# Swapping side chains on a minibinder for a PI3K-ABD domain-containing protein

The starting design is a 92-residue minibinder that sits against its target mainly through β-strands. The target is a PI3K-ABD domain-containing protein from Clupeocephala, possibly just one domain of it.

Target sequence: MCKSFLLLKSILVDCLLPNGMILTLECLREATLITVKHELFKEARKYPLYHLLQEESSYIFVSVTQEAEREEFYDETRRLCDLRLFQAFLKVIEPVGNREEKILNREIGICLGLFRSYKHTVSFDNVL

Starting design: EPPRITLRKEDNKIIITVEVNGKRVVGVEDDDDNNRHYIDVSPLEPRPEDVEGEYEGTFIDENGNEYLIRVKAVLFDGILYIKILKILKLLQ

Computed backbone of the complex, before any changes:
């Protein structure tokens, strides 16, 4: 009878922090975003620019999914492997920094989505 | 002038060109038979409305086969993420 191991797989994730730091973490694929964020801020604490950061609870992750959609990950119980990231890159943002700014961004996104769906449906050139 | 995305296969590489408002950038990837591509477009300083959306085009492979290709592009942190949605071989 062959003995088999379940090897826990890790991936490297680049994280961009709001203080300008970029840190690479080695994370288990099954790690929740809560865990990833905790490890990120634990690592960031080692650097002088850490004093510019708020508590980790003030932030969420945002990235691009394999469907080429920008997604803010409010549900931090989701696992890294389940996000279907376009690439292993997470940006750290403050989700509610300004109520007025958040409302404006939502309205701009709706308008741009309508125009892009109509305006950007063009043939692209694949000739030299 | 509408934005333009070009994808070309050359010598096991994918060459990506993005042109916006008369300016362009070129990126190169290894050809890993992947439907997902990305390119640093920060030198173009594009706004999302200038480059995001769906694109459609045709290309001809080395054997003369013609294909219709559709892609979706999203801008995030200066990187344009391009997903190939569909490739249809056009019958002759």
């Amino acid at each position: 009878m062959c003995k088999s191991f379940l090897l826990l797989k890790s991936i490297l994730v680049d994280c961009l922090l709001p203080n300008g730091m970029i840190l690479t973490l080695e994370c288990l694929r099954e790690a929740t975003l809560i865990t990833v964020k905790h490890e990120l801020f634990k690592e960031a604490r080692k650097y002088p620019l850490y004093h510019l950061l708020q508590e980790e609870s003030s932030y969420i992750f945002v990235s691009v999914t394999q469907e080429a959609e920008r997604e803010e990950f409010y549900d931090e119980t989701r696992r890294l492997c389940d996000l279907r990231l376009f690439q292993a890159f997470l940006k750290v943002i403050e989700p509610v920094g300004n109520r007025e700014e958040k409302i404006l961004n939502r309205e701009i996104g709706i308008c741009l989505g309508l125009f892009r769906s109509y305006k950007h449906t063009v043939s692209f050139d694949n000739v030299l | 002038e509408p934005p333009r995305i070009t994808l070309r296969k050359e010598d096991n590489k994918i060459i990506i060109t993005v042109e916006v408002n008369g300016k362009r950038v070129v990126g190169v990837e290894d050809d890993d038979d992947n439907n997902r591509h990305y390119i640093d477009v920060s030198p173009l300083e594009p706004r999302p409305e200038d480059v995001e959306g769906e694109y459609e085009g045709t290309f001809i492979d080395e054997n003369g086969n013609e294909y219709l290709i559709r892609v979706k592009a999203v801008l995030f942190d200066g990187i344009l993420y391009i997903k190939i949605l569909k490739i249809l071989k056009l019958l002759q």

At the center of the interface, binder F76 on strand 6 nestles among target V62, S63, V64, R70, F89 and K91. Binder R36, Y38 and Y81 gather around target F86 and Q87, while binder K72 and D77 form salt bridges with target E69 and K91, respectively. Binder P3, E52, E56, F59 and I69 meet the target's C-terminal stretch, from H120 to N126.

Every structure and binding effect described here is predicted by computation, not measured. Each variant is built on the working design, the best so far, and compared with it.

## 1. K72->S

Swapping K72->S leaves predicted binding about the same. On strand 6, the lysine rests against target A68 and pairs with target E69, whereas serine only grazes A68. The binder also adopts a different pose, so this is an imperfect test of what the salt bridge is worth. The working design keeps K72.

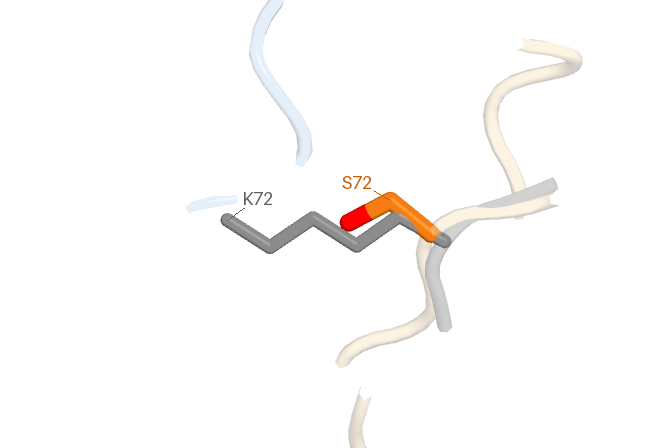
K72->S, with the old binder laid onto the new pose, the old side chain gray and the new one orange; target residues, blue in close-ups, are too distant to appear here. Dashes in these pictures mark polar contacts in a single prediction; the discussion ignores those that don't recur across predictions.

## 2. R8->S and G53->P

Together, R8->S and G53->P are predicted to weaken binding. Binder R8 on strand 1 just brushes target N126, and the loop glycine has no steady target contact. The variant cannot be placed reliably on the target. Proline may restrict a loop that needs glycine's flexibility, but either swap could be responsible, and both are dropped.

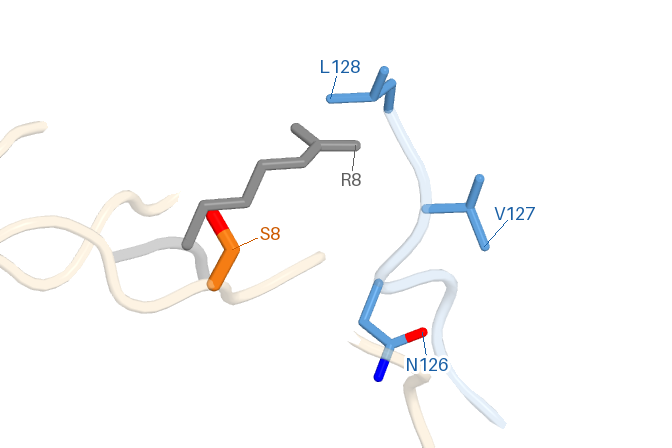
R8->S near target N126, V127 and L128, with the variant laid onto the earlier pose.

## 3. T58->I

With T58->I, the modelled interface improves greatly. The threonine on strand 5 only skims target F124, and isoleucine makes no steady target contact. The pose shifts, and binder P3, E56 and I69 lose their contacts with target H120, V122 and F124, respectively.

These contacts do not explain the gain. Isoleucine suits β-strands and is more hydrophobic than threonine, so it may act through the binder's own packing. This variant becomes the working design.

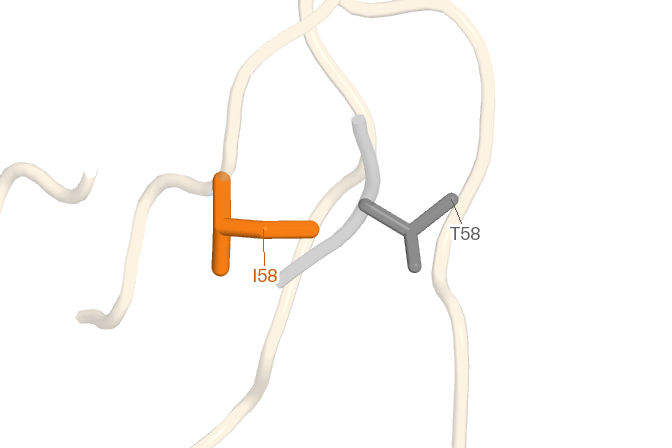
T58->I, with the old binder laid onto the new pose and no target residue near enough to draw.

## 4. Y38->A and I79->N

The pair Y38->A and I79->N is predicted to destabilize the complex severely. Binder Y38 on strand 4 packs against target Q87 and hydrogen-bonds to it, while alanine hardly reaches it. The pose shifts, and binder K72 loses a hydrogen bond to the backbone of target E67.

Position 79 on strand 7 has no steady target contact either way, though a polar asparagine could disturb the binder's fold. The two effects cannot be separated, and neither swap is kept.

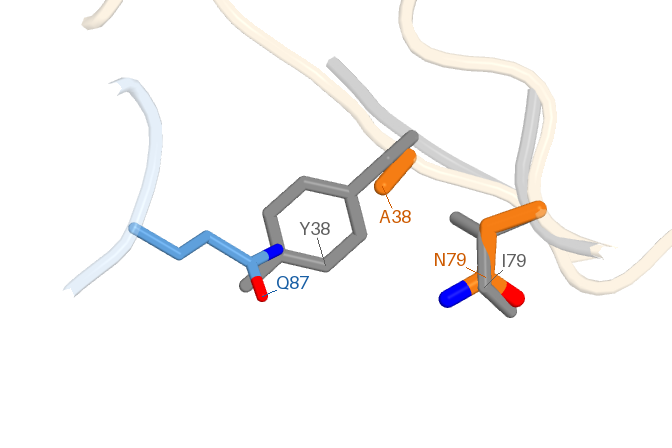
Y38->A and I79->N with target Q87, the old binder laid onto the new pose.

## 5. D32->E and Y38->F

Combining D32->E with Y38->F makes little difference to the modelled interface. Binder loop position 32 stays out of steady contact. Phenylalanine at 38 lacks the hydroxyl and loses the hydrogen bond to target Q87, but its ring lies against both F86 and Q87. Packing may therefore be able to stand in for that bond. The working design is unchanged.

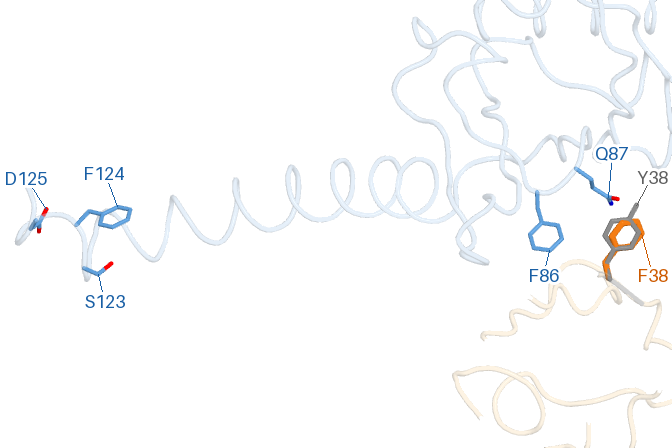
Y38->F among target F86, Q87, S123, F124 and D125.

## 6. E45->N

The swap E45->N is predicted to weaken binding. Neither residue at this binder loop position makes steady contact with the target, so the contacts offer no explanation. Removing a negative charge might alter the loop or longer-range electrostatics. E45 stays.

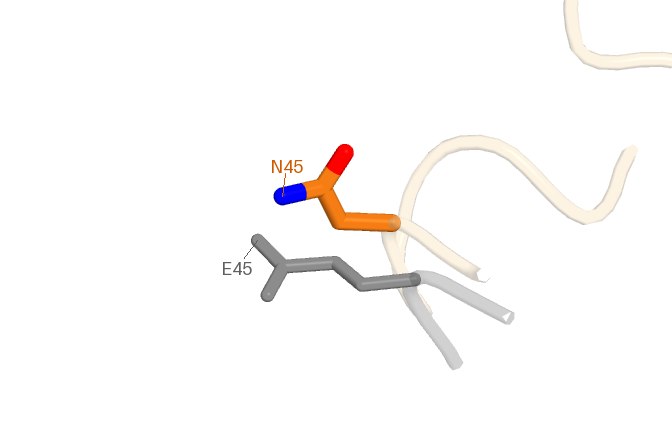
E45->N, with no target residue close enough to show.

## 7. E29->P

The modelled interface deteriorates sharply with E29->P. Binder E29 on strand 3 has no steady target contact, yet the variant has no dependable pose. Proline lacks the backbone amide hydrogen used in strand pairing, so damage to the binder's sheet is a plausible cause. The swap is discarded.

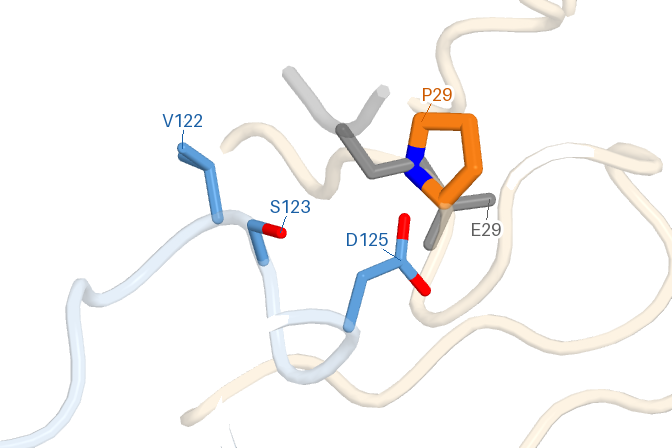
E29->P near target V122, S123 and D125, with the variant overlaid on the earlier pose.

## 8. D77->E

The swap D77->E is predicted to stabilize the complex. Aspartate in this binder loop forms a salt bridge with target K91. Glutamate keeps the bridge and, in a shifted pose, also packs against target L16, F89 and K91. Its extra methylene probably supplies reach and a little nonpolar surface without giving up the charge. E77 joins I58 in the working design.

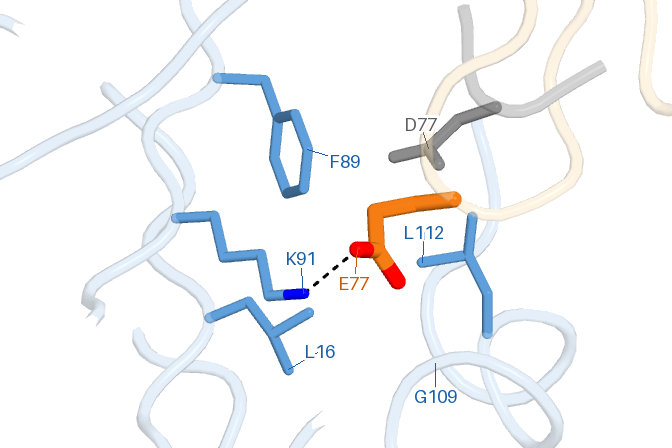
D77->E beside target L16, F89, K91, G109 and L112.

## 9. E77->Y

Changing the same position again, E77->Y, is predicted to weaken binding greatly. Tyrosine touches target L16, K91 and N105 and hydrogen-bonds to K91, but the salt bridge and the F89 contact are gone. As the pose shifts, binder Y81 gains a hydrogen bond to target Q87, while binder Y38 loses its own along with its packing against target F86. Binder K83 also loses its salt bridge to target E67.

A bulky neutral ring seems a poor substitute for an acid facing lysine. E77 is retained.

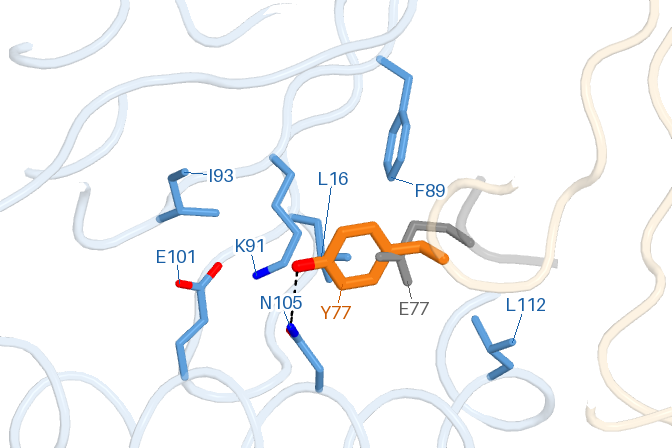
E77->Y with surrounding target residues, including L16, F89, K91 and N105.

## 10. G22->A and E77->P

With G22->A and E77->P, the modelled interface deteriorates drastically. Binder G22 lies in a loop without steady target contact, whereas E77 engages target L16, F89 and K91. No reliable pose emerges for the variant. Proline cannot form the salt bridge and may distort its loop, although the glycine swap could contribute too. Both are set aside.

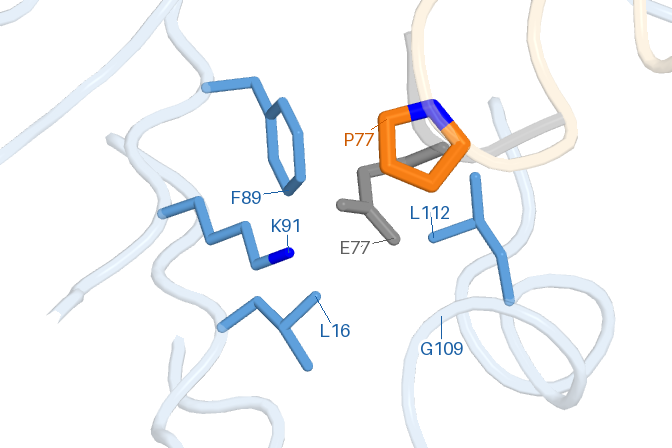
E77->P near target L16, F89 and K91, with the variant laid onto the earlier pose.

## 11. Y81->F

The swap Y81->F is predicted to destabilize the complex. Both rings sit on strand 7 against target V64, F86 and Q87, but in the variant binder Y38 no longer packs against F86. Y81 has no hydrogen bond to the target in the working design, so its hydroxyl may help indirectly, perhaps by positioning nearby side chains. Tyrosine stays.

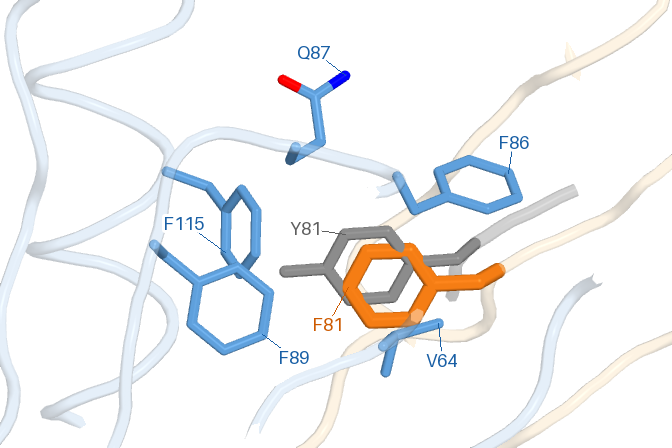
Y81->F among target V64, F86, Q87, F89 and F115.

## 12. V74->D and F76->Q

Making V74->D and F76->Q together is predicted to weaken binding severely. On strand 6, binder V74 covers target V64, A68 and R70, while F76 fills the patch running from target V62 to F89 and K91. The variant has no trustworthy placement. Burying a charge and an amide on this partly hydrophobic surface probably costs too much lost hydration, though neither swap is tested alone. Neither is carried forward.

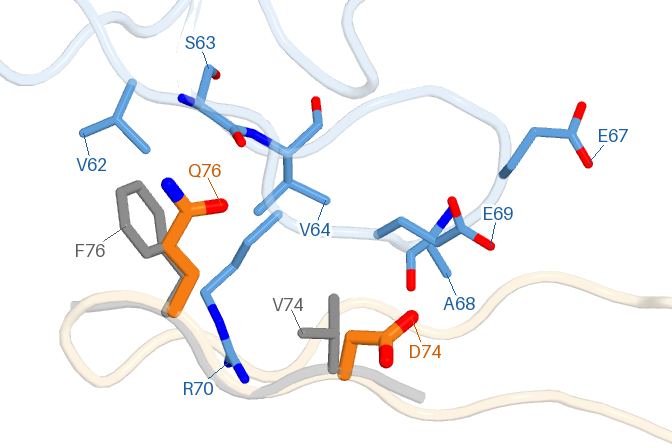
V74->D and F76->Q near target V62, S63, V64, A68 and R70, with the variant overlaid on the earlier pose.

## 13. E52->Y

With E52->Y, the modelled interface deteriorates. In the working design, this loop glutamate forms a salt bridge with target R70, while tyrosine finds no steady partner. R70 also loses its packing with binder V74 and its hydrogen bond to the backbone of binder L75. The acid may thus hold the long arginine side chain where other binder residues can use it. E52 remains.

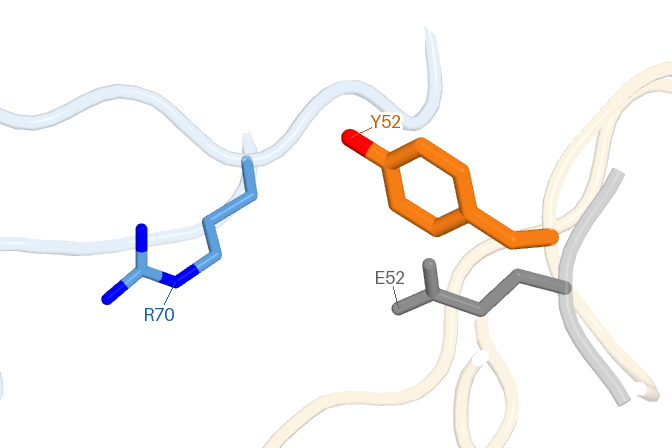
E52->Y beside target R70.

## 14. Y38->T and G57->A

The pair Y38->T and G57->A is predicted to strengthen binding. Although much smaller than tyrosine, threonine preserves the packing against target F86 and Q87 and the hydrogen bond to Q87. Binder position 57 on strand 5 has no steady target contact before or after.

With the same contacts, the source of the gain is uncertain. Threonine favors strands and alanine is less flexible than glycine, so either could firm up the sheet. Both swaps enter the working design.

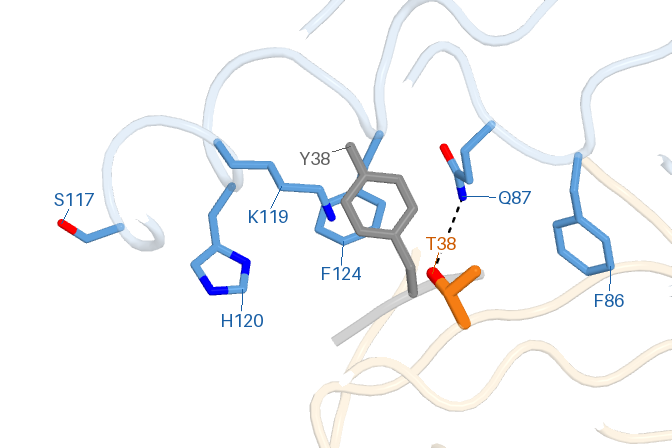
Y38->T with target F86, Q87, S117, K119, H120 and F124.

## 15. I82->K

The swap I82->K is predicted to destabilize the complex greatly. Binder I82 on strand 7 only grazes target F86, yet the variant cannot be positioned with confidence. Side chains alternate sides along a strand, so with binder Y81 and K83 facing the target, I82 probably points into the binder's core, where a charge would be costly. Isoleucine is kept.

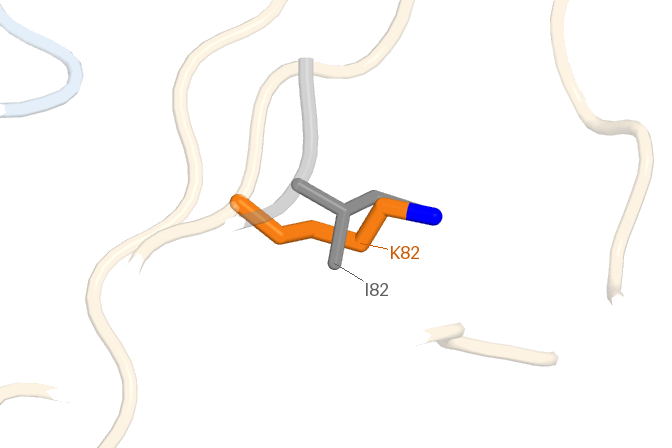
I82->K, with the variant laid onto the earlier pose and no target residue near enough to draw.

## 16. H37->Y

Predicted binding holds roughly steady with H37->Y. On strand 4, histidine and tyrosine alike make only glancing contact with target F86, so the larger ring appears to add nothing useful to the interface. The working design keeps H37.

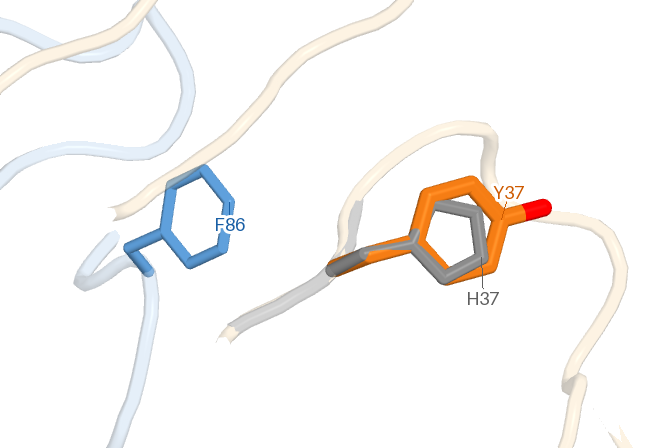
H37->Y near target F86.

## 17. D50->E

After D50->E, the modelled interface is essentially unchanged. Neither acid in this binder loop has a steady target contact. The same lengthening helps at position 77, presumably because target side chains lie within reach there. D50 stays.

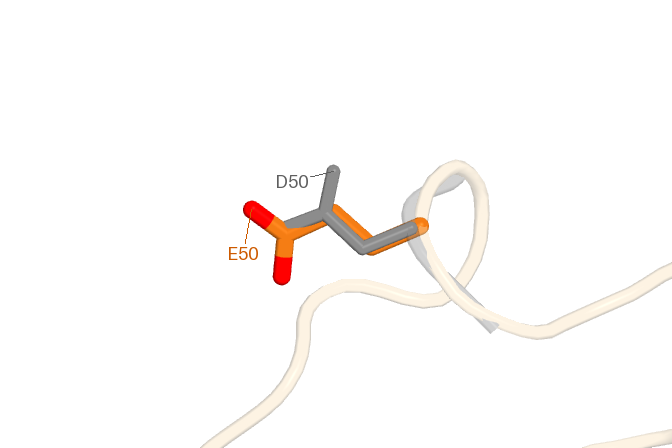
D50->E, with the target too distant to appear.

## 18. F76->L

The swap F76->L leaves the predicted stability of the complex about the same. Leucine on strand 6 keeps the contacts with target S63, V64 and F89 but gives up those with V62, R70 and K91. This suggests that hydrophobic cover at the middle of the patch matters more than an aromatic ring. With no gain from the swap, F76 is retained.

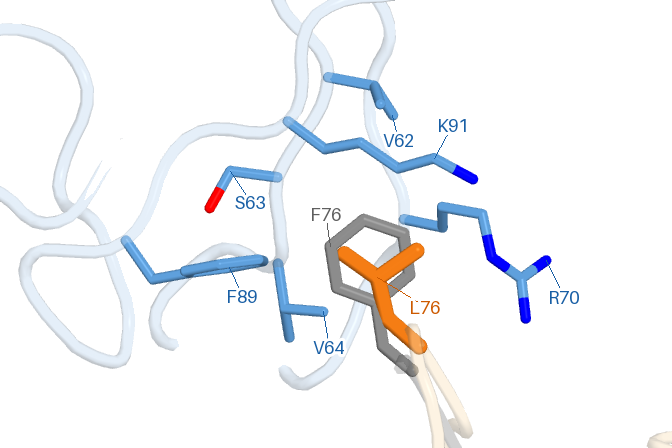
F76->L among target V62, S63, V64, R70, F89 and K91.

## 19. Y81->N

With Y81->N, the modelled interface deteriorates steeply. The tyrosine on strand 7 spans target V64, F86 and Q87, and the asparagine variant yields no credible pose. A short polar side chain probably cannot cover that surface, which fits the smaller penalty when phenylalanine preserves the ring. The swap is not adopted.

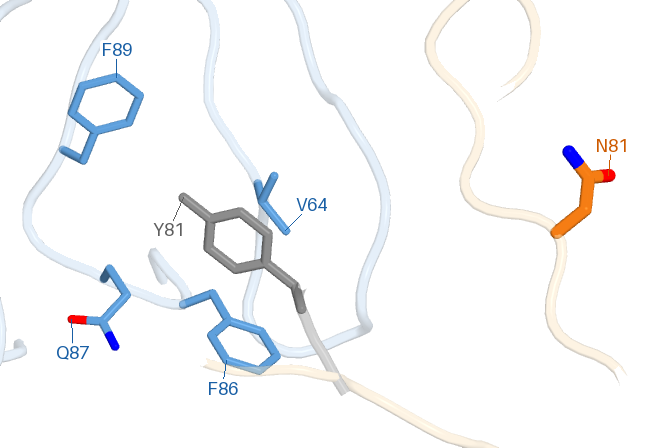
Y81->N near target V64, F86, Q87 and F89, with the variant overlaid on the earlier pose.

## The final design

The best design overall is variant 14, which carries Y38->T, G57->A, T58->I and D77->E. Its interface is modelled with confidence, and it is predicted to bind far better than the starting design.

Final sequence: EPPRITLRKEDNKIIITVEVNGKRVVGVEDDDDNNRHTIDVSPLEPRPEDVEGEYEAIFIDENGNEYLIRVKAVLFEGILYIKILKILKLLQ

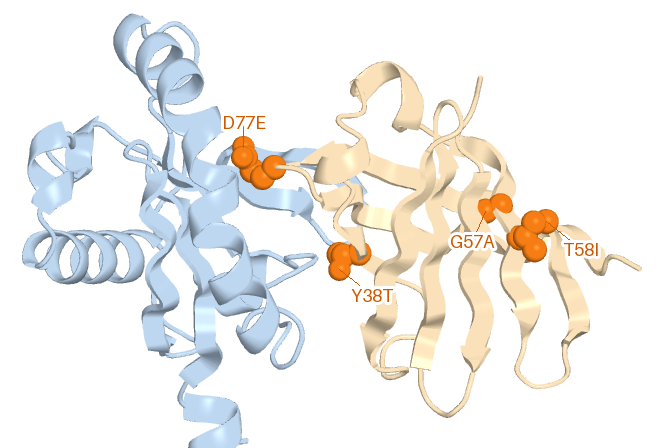
The whole final complex, with the target pale blue, the binder pale orange and the side chains that differ from the start as orange spheres.

## What this target wants from a binder

The predictions favor hydrophobic cover over target V64, F86 and F89, supplied by binder V74, F76 and Y81. Position 76 accepts phenylalanine or leucine, while 81 prefers tyrosine to phenylalanine and fares far worse with asparagine. Binder position 38 appears to need a side chain that reaches target Q87, as threonine, tyrosine and phenylalanine all do.

Around that center, the predictions favor complementary charges, especially glutamates at binder 77 and 52 facing target K91 and R70, respectively. Binder K72 and K83 pair with target E69 and E67, although K72 is replaceable in the starting design and K83 is untested.

Away from direct contact, the predictions favor isoleucine at binder 58 and glutamate at 45, for reasons the contacts do not reveal. They argue against making the central patch polar, removing the paired acids, putting proline into a strand, or placing a charge where the binder's core probably lies.